The target is a DUF2023 domain-containing protein from Bacteroidota.

Target sequence: MNRSTSLKLGIDNSDRMRVTCAEYKSAEMQILMHHVYEYKKGLRNLVLHTMHMKEQYKTEELLKRRGISFITQALSSSKINVFFGDSKCVSIIKSFGNKNLNEFSDEEDFILGTMLGYDRMQQCERFLKRKELQSKALFCHMNSTKSHS

Starting binder sequence: MKKRLFLIIIFFIKLEDGKRYIVRIGIIIDIEKDDDGKIKIKISIFIHVIRLNGNKRESESKLLKFFFYFD

Co-folded model of the target and the binder:
């Protein structure tokens, strides 16, 4: 029976304990695989994963091979968002039409945030803030238009 | 023997400049004892950060894995 133990990172300290960092795949692929793991275990129903656009093809192929529903959207000139998970969640996103997140209504964004599994109160606060900003922007536009005759 | 412990921590950061972040940390501890009495411990720490900038959502993630072996 081994009665003594020690913990040392990156150093072999006899045959009692070793610490190893295993690298099986690229860091990006390992992150994607962990997201998939959490979904498969039921810890997430819908996952948001942001990546460089050069990773899009292999990400989509992995999700397809695993039978996981997904949709991708441009985030910037070099990055994309992939939403994947339960087919019902993905179908709901698809029902919003062929558009990017910045084109989602406040209601659509709220539905998305709820499906992603964040704290519901934070999604409520985000919804109300977006409605308030939308109202202020409309009011400012109307005032600016009235100022020009 | 196989045992798995899982912990999820979610918290929110709101900065004075209006930037908002959701941080999700998942910790998985796998403990395995074989027939020879050797103990293997694997700790996986998954950090997922979501930036909520205006009408956008952008994520960053890190995965750390640690392996411990005891005779």

All structures and binding outcomes here come from a predictive model and have not been measured.

The first candidate, F6→Y + N55→K, is predicted to boost binding. In the binder's first strand, F6 rests against target L43. Tyrosine keeps that contact, reaches target Y37 and E38, and hydrogen-bonds to H34 and E38, so its hydroxyl plausibly suits this partly polar patch. In a binder loop, K55 gives up the asparagine's contacts with target N102 and R130 for a backbone hydrogen bond to R126. The binder also shifts, and neither change can be credited alone. Both carry forward.

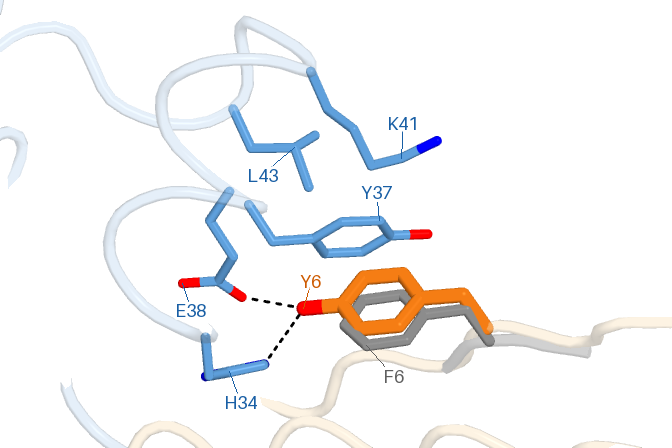
F6→Y is shown near target H34, Y37, E38 and L43, with the old side chain in gray, the new one in orange and target residues in blue. In every panel, a dashed line is a polar contact in that particular model; only those that persist from model to model count as bonds in the text.

With Y6→S + S59→L + K62→Y, the predicted effect is strongly negative. Serine at position 6 only grazes target Y37, losing the tyrosine's packing and hydrogen bonds. In the fourth strand, S59 hydrogen-bonds to the side chain and backbone of target T50, whereas leucine has no hydroxyl and makes only faint contact. Position 62 stays marginal. Losing two polar anchors probably explains the result, and the best design so far stands.

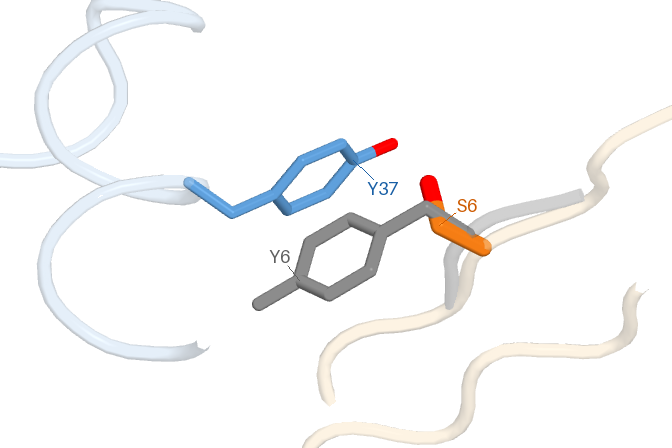
Y6→S is shown beside target Y37.

F46→Y + E58→D + L63→E is far less likely to bind, by the model, which finds no reliable placement for it. In the best design so far, binder F46 and L63 cover target I31 and its helix neighbors, while E58 forms a salt bridge with target K79. Adding a hydroxyl and a charge around I31 may spoil a nonpolar contact, but there are no dependable new contacts to check. The candidate is dropped.

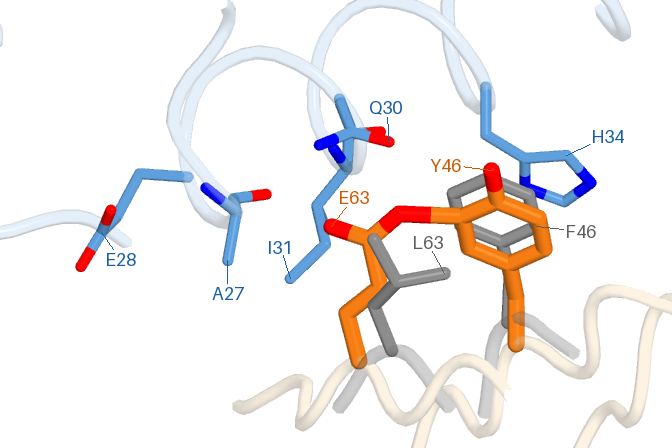
F46→Y + L63→E is overlaid on the earlier pose, near target Q30, I31 and H34.

F46→V + L52→I + G54→E also brings a large predicted loss, with no trustworthy pose. Valine would offer target I31 and H34 much less surface than the third strand's F46 does. Binder L52 and G54 both hydrogen-bond through their backbones to target R126, and a β-branched residue or the loss of glycine could distort that turn. None of these changes is kept.

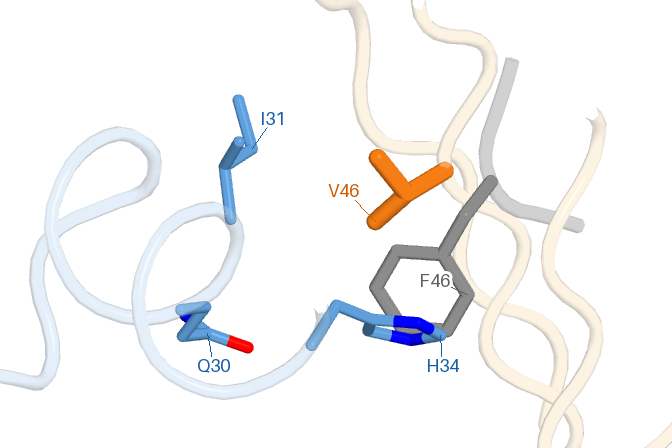
F46→V is shown with target Q30, I31 and H34.

I22→R + K55→M + E58→D is predicted to diminish binding. In the second strand, I22 lies against target Y118, but arginine finds no lasting partner. The shorter D58 loses the glutamate's contacts with target T50, L75 and K79. M55 keeps the backbone bond to target R126 and adds contact with R130 and L133, which apparently does not offset the losses in the shifted pose. The best design so far is unchanged.

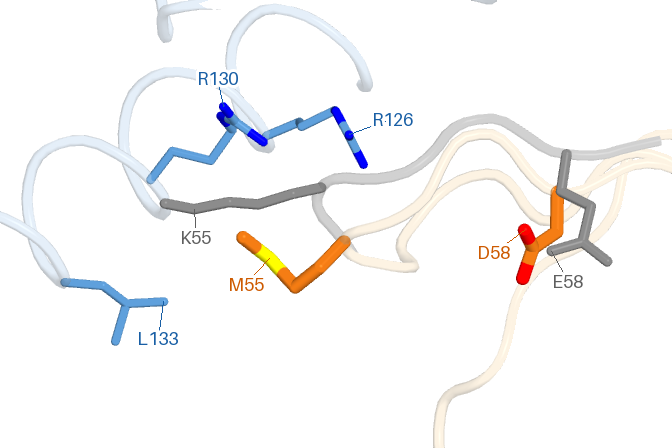
K55→M + E58→D is shown with target R126, R130 and L133.

For Y6→T + G54→D + K56→S, the predicted loss is large and the binder has no well-defined position. Threonine is probably too short to span target H34, Y37, E38 and L43 as Y6 does. The binder loop also loses its glycine and the long K56 side chain, which lies along target L75. Any of these could be responsible, and all are discarded.

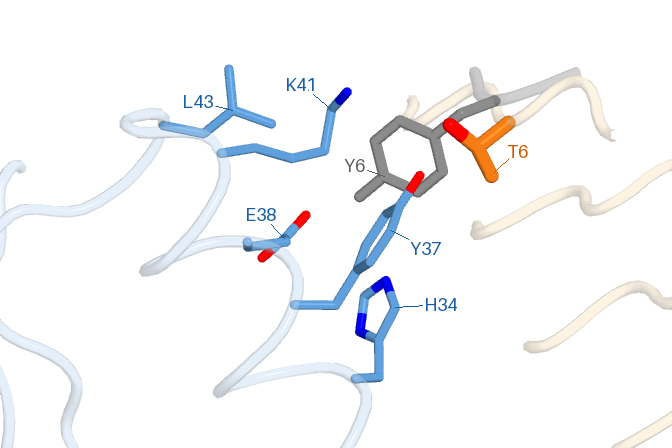
Y6→T is overlaid on the earlier pose, near target H34, Y37, E38 and L43.

L52→Q + R57→I + E58→D gives a predicted gain. At the start of the fourth strand, R57 forms a salt bridge with target D109 but sits close to the like-charged R126. Isoleucine instead nestles against target L48 and L101 and keeps the backbone bond to N81. Binder Q52 takes over hydrogen bonding to D109 and also touches L101, while D58 retains only target T50.

The pose shifts, bringing binder F12 and R20 against target Y118. A nonpolar fit at position 57, with less charge repulsion, may outweigh the lost salt bridges. All three changes carry forward, and the presence of D58 shows that aspartate there is not enough to doom a design.

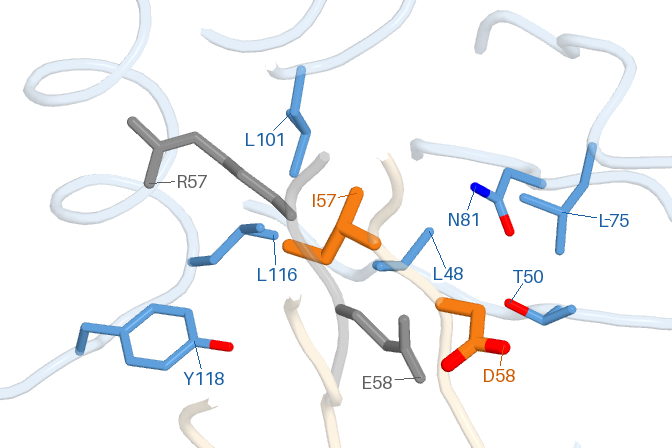
R57→I + E58→D is shown among target L48, T50, L75, N81 and L101.

The model rates R51→Y + F68→Q much less likely to bind and cannot place it with confidence. Binder R51 only brushes target Y118, and F68 has no consistent partner, so the contacts do not explain this. An effect on the binder's own sheet is possible. The candidate is set aside.

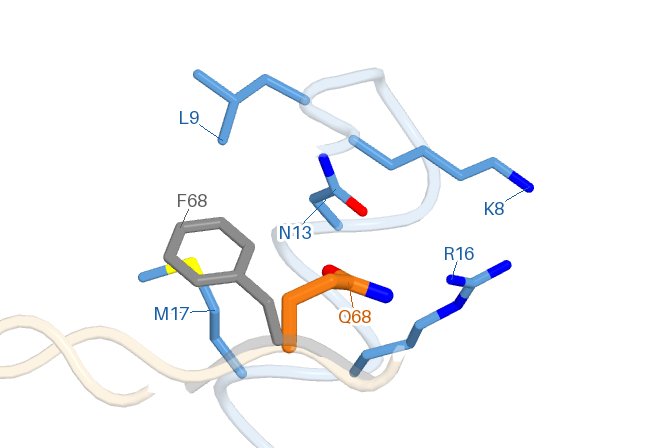
F68→Q is overlaid on the earlier pose, near target K8, L9, R16 and M17.

I57→E + K65→Q + F67→Y is predicted to diminish binding sharply. E57 keeps the backbone bond to target N81 and gains a hydrogen bond to Y118, but it loses the packing with L48 and L101 and brings a negative charge close to D109. Farther along the strand, Q65 lacks the lysine's hydrogen bond to target Q30, and position 67 remains peripheral. An acid in this leucine-lined site is the likeliest problem, and I57 stays.

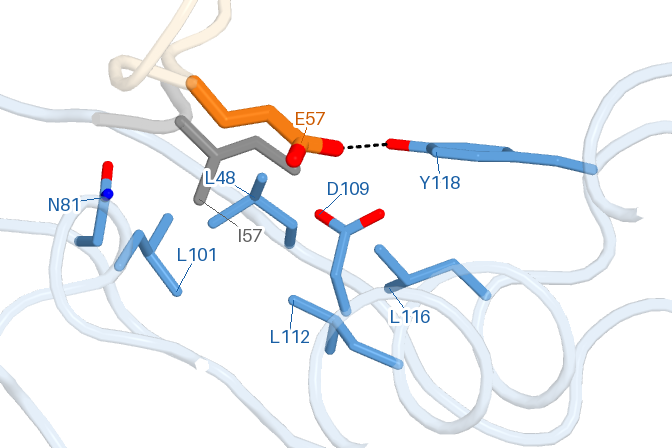
I57→E is shown among target L48, N81, L101, D109 and Y118.

A large predicted loss follows Q52→Y + K56→M, again without a credible pose. Tyrosine may be too bulky to reproduce the contacts of binder Q52 with target L101 and D109. Methionine could lie along target L75 as K56 does, but it has no amine to offer as a hydrogen-bond donor. Neither change is retained.

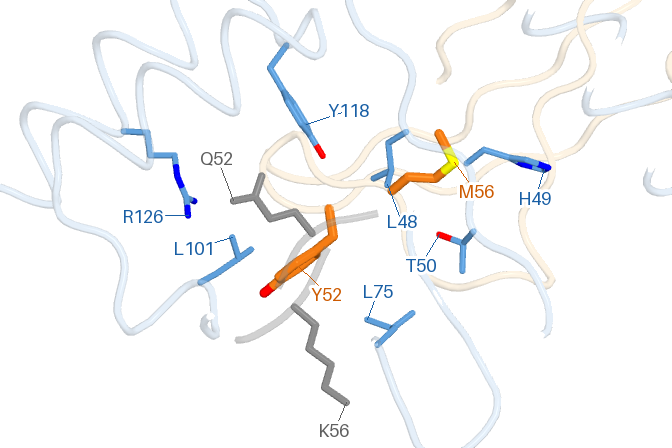
Q52→Y + K56→M is overlaid on the earlier pose, near target L75, L101, Y118 and R126.

The predicted effect of I22→L + K65→Q + F67→Y is negative. Leucine meets target G117 and Y118 just as isoleucine does. Q65 again fails to hydrogen-bond to target Q30, and Y67 loses the phenylalanine's faint contacts with R16 and M17. This loss is milder than when the same two changes accompanied I57→E, which supports the suspicion of that glutamate. Its own cause is unclear, and the candidate is dropped.

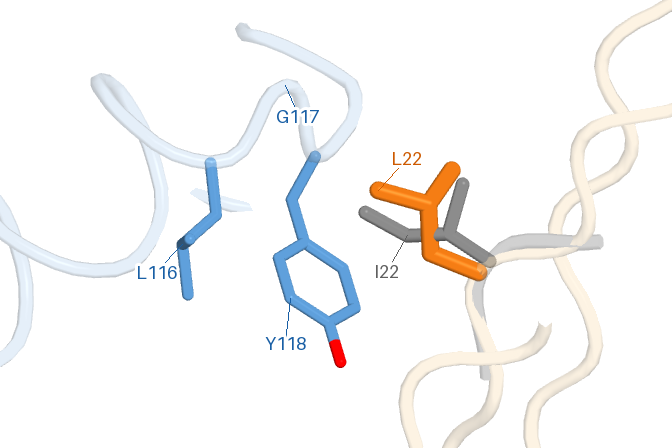
I22→L is shown beside target L116, G117 and Y118.

F46→D + D58→V + F70→E is far less likely to bind, by the model, and settles into no dependable pose. Binder F46 now lies across target I31, H34, H35 and E38. Aspartate would remove that broad surface and put an acid near E38, making it the main suspect. D58 touches only target T50, and F70 has no steady partner. The best design so far holds.

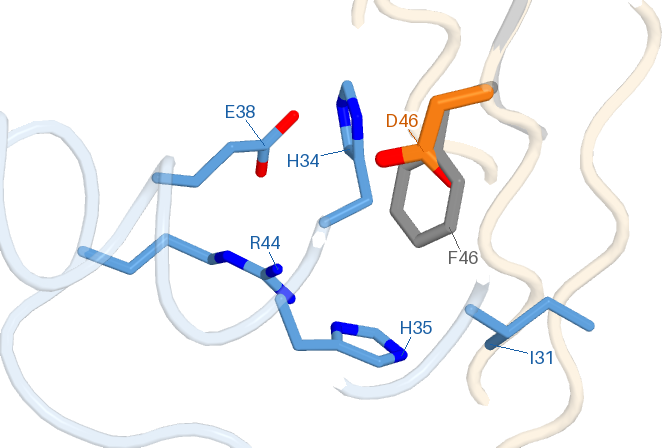
F46→D is overlaid on the earlier pose, near target I31, H34, H35 and E38.

With I41→V + F68→L + Y69→H, predicted binding falls steeply and the placement is uncertain. Binder I41 and F68 make no stable target contact, and Y69 bonds to target R16 through its backbone, which histidine could also do. The contacts offer no explanation, and the changes are left behind.

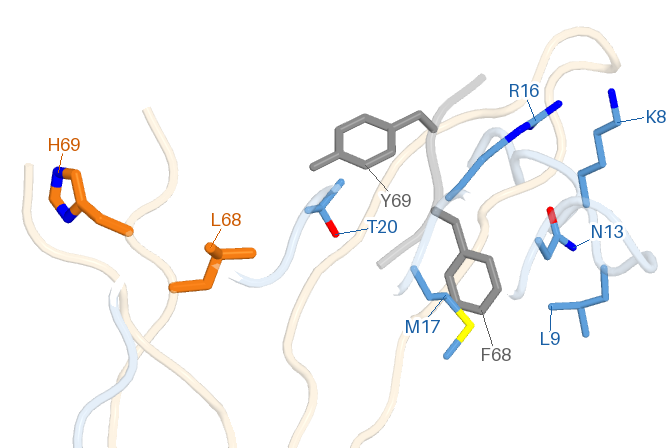
F68→L + Y69→H is overlaid on the earlier pose, near target L9, R16, M17 and T20.

Y6→D + G54→P + F66→S produces a large predicted loss and no convincing complex. Binder Y6 hydrogen-bonds to target E38 and touches L43, whereas aspartate would likely repel E38. G54 makes a backbone bond with target N102, which proline's rigid ring and missing amide hydrogen could disrupt. Serine would shrink the surface that F66 offers target M17. The candidate goes no further.

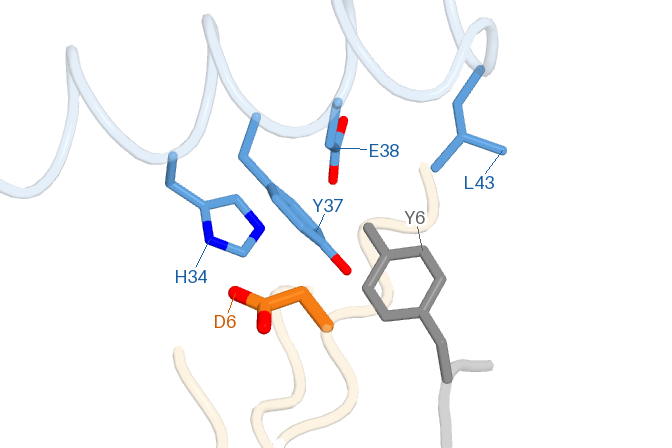
Y6→D is overlaid on the earlier pose, near target H34, Y37, E38 and L43.

D58→E + S59→T + K65→Q is predicted to boost binding. The restored glutamate reaches target L75 as well as T50. T59 preserves the serine's hydrogen bonds to T50 and its packing with target L48, though the bond to the L48 backbone is gone. Threonine keeps a hydroxyl and favors strand geometry, which may steady this pairing. Q65 now hydrogen-bonds to target Q30, so glutamine can work there. Elsewhere, binder H48 regains a bond to target H34. All three changes carry forward, with the credit undivided.

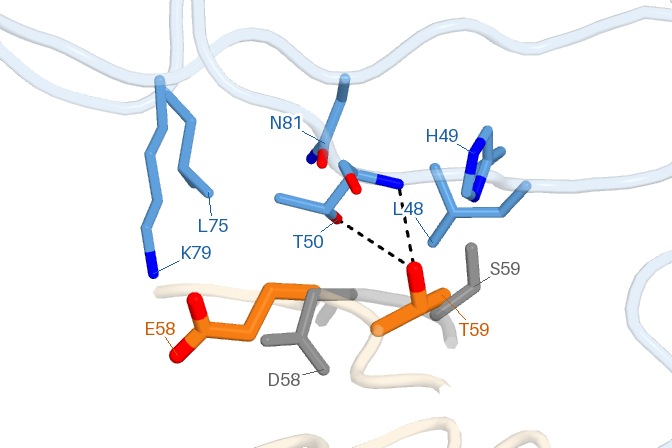
S59→T + D58→E is shown with target L48, T50, L75 and K79.

For F12→S + R51→Q + L63→Q, the predicted effect is strongly negative. Binder F12 pairs its backbone with target S4 and sets its ring against S4, Y118 and D119. Serine trades all this for a hydrogen bond to target Q122, and binder R20 also leaves Y118. Q63 keeps the leucine's packing with target Q30 and I31 and adds a bond to Q30, while position 51 has little contact to lose. The missing ring is the most plausible cause, and the candidate is not kept.

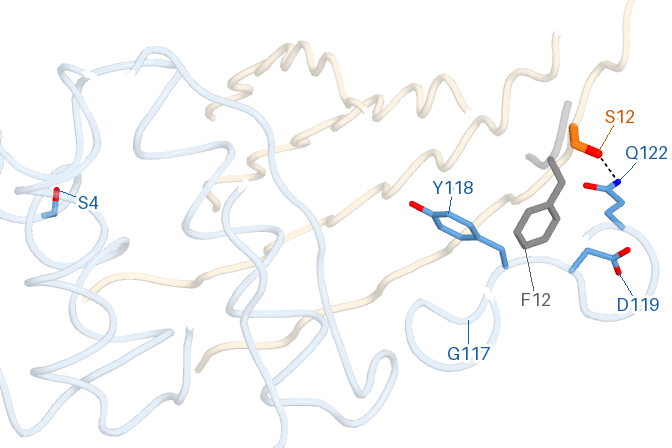
F12→S is shown near target S4, Y118, D119 and Q122.

Y6→M + I9→L + R24→A is predicted to diminish binding greatly, leaving no reliable pose. Binder Y6 pairs with the backbone of target G10 and lies against Y37 and L43, while I9 touches target L7. Both replacements may be poorer at holding this strand in shape. Alanine also removes the salt bridge from binder R24 to target E38. These changes are discarded too.

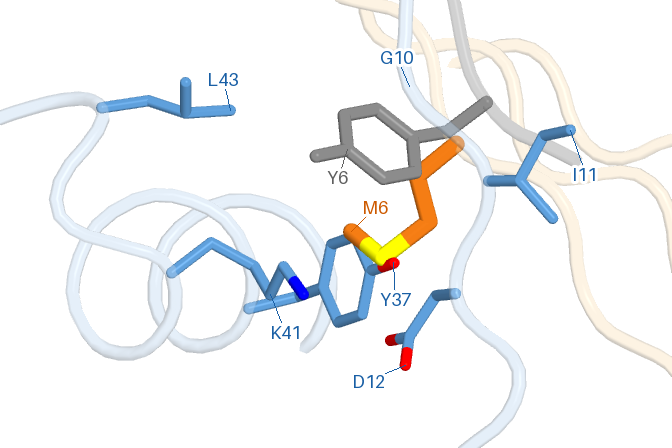
Y6→M is overlaid on the earlier pose, near target G10, Y37 and L43.

The best design overall is the candidate made with D58→E + S59→T + K65→Q. Relative to the start it carries F6→Y + Q52 in place of L52, together with N55→K + R57→I + S59→T + K65→Q, and position 58 is back to glutamate. It is far more likely to bind than the starting design, by the model, and its predicted interface is confident.

Final binder sequence: MKKRLYLIIIFFIKLEDGKRYIVRIGIIIDIEKDDDGKIKIKISIFIHVIRQNGKKIETESKLLQFFFYFD

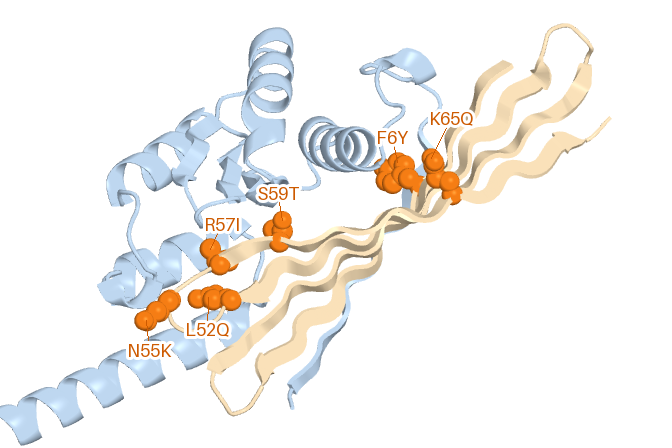
The final complex shows the target in pale blue and the binder in pale orange, with side chains that differ from the start as orange spheres.

The predictions favor a binder that engages this target's strands through backbone hydrogen bonds and covers the nonpolar patches beside them. The binder's first strand, from R4 to K14, pairs with target N2 through D12. Its fourth strand meets target T50 and N81, with a small hydroxyl-bearing residue at 59, glutamate at 58, and isoleucine at 57 against target L48 and L101.

Aromatic side chains are favored at three binder positions: tyrosine at 6 for target Y37 and L43, phenylalanine at 12 for Y118 and D119, and phenylalanine at 46 for I31 and H34. Binder I22 and I50 add nonpolar cover for target Y118, R24 pairs with target E38, and Q52 touches target L101. The binder loop does best with G54 and K56 intact, beside target N102 and L75.

The model's results argue against shrinking those aromatics, replacing F46 or G54, or placing acids near target E38 and D109. Binder F68 is also worth keeping, since both candidates that altered it fared badly despite its lack of steady contact. Every change was tried alongside others, so these preferences for single positions remain inferences.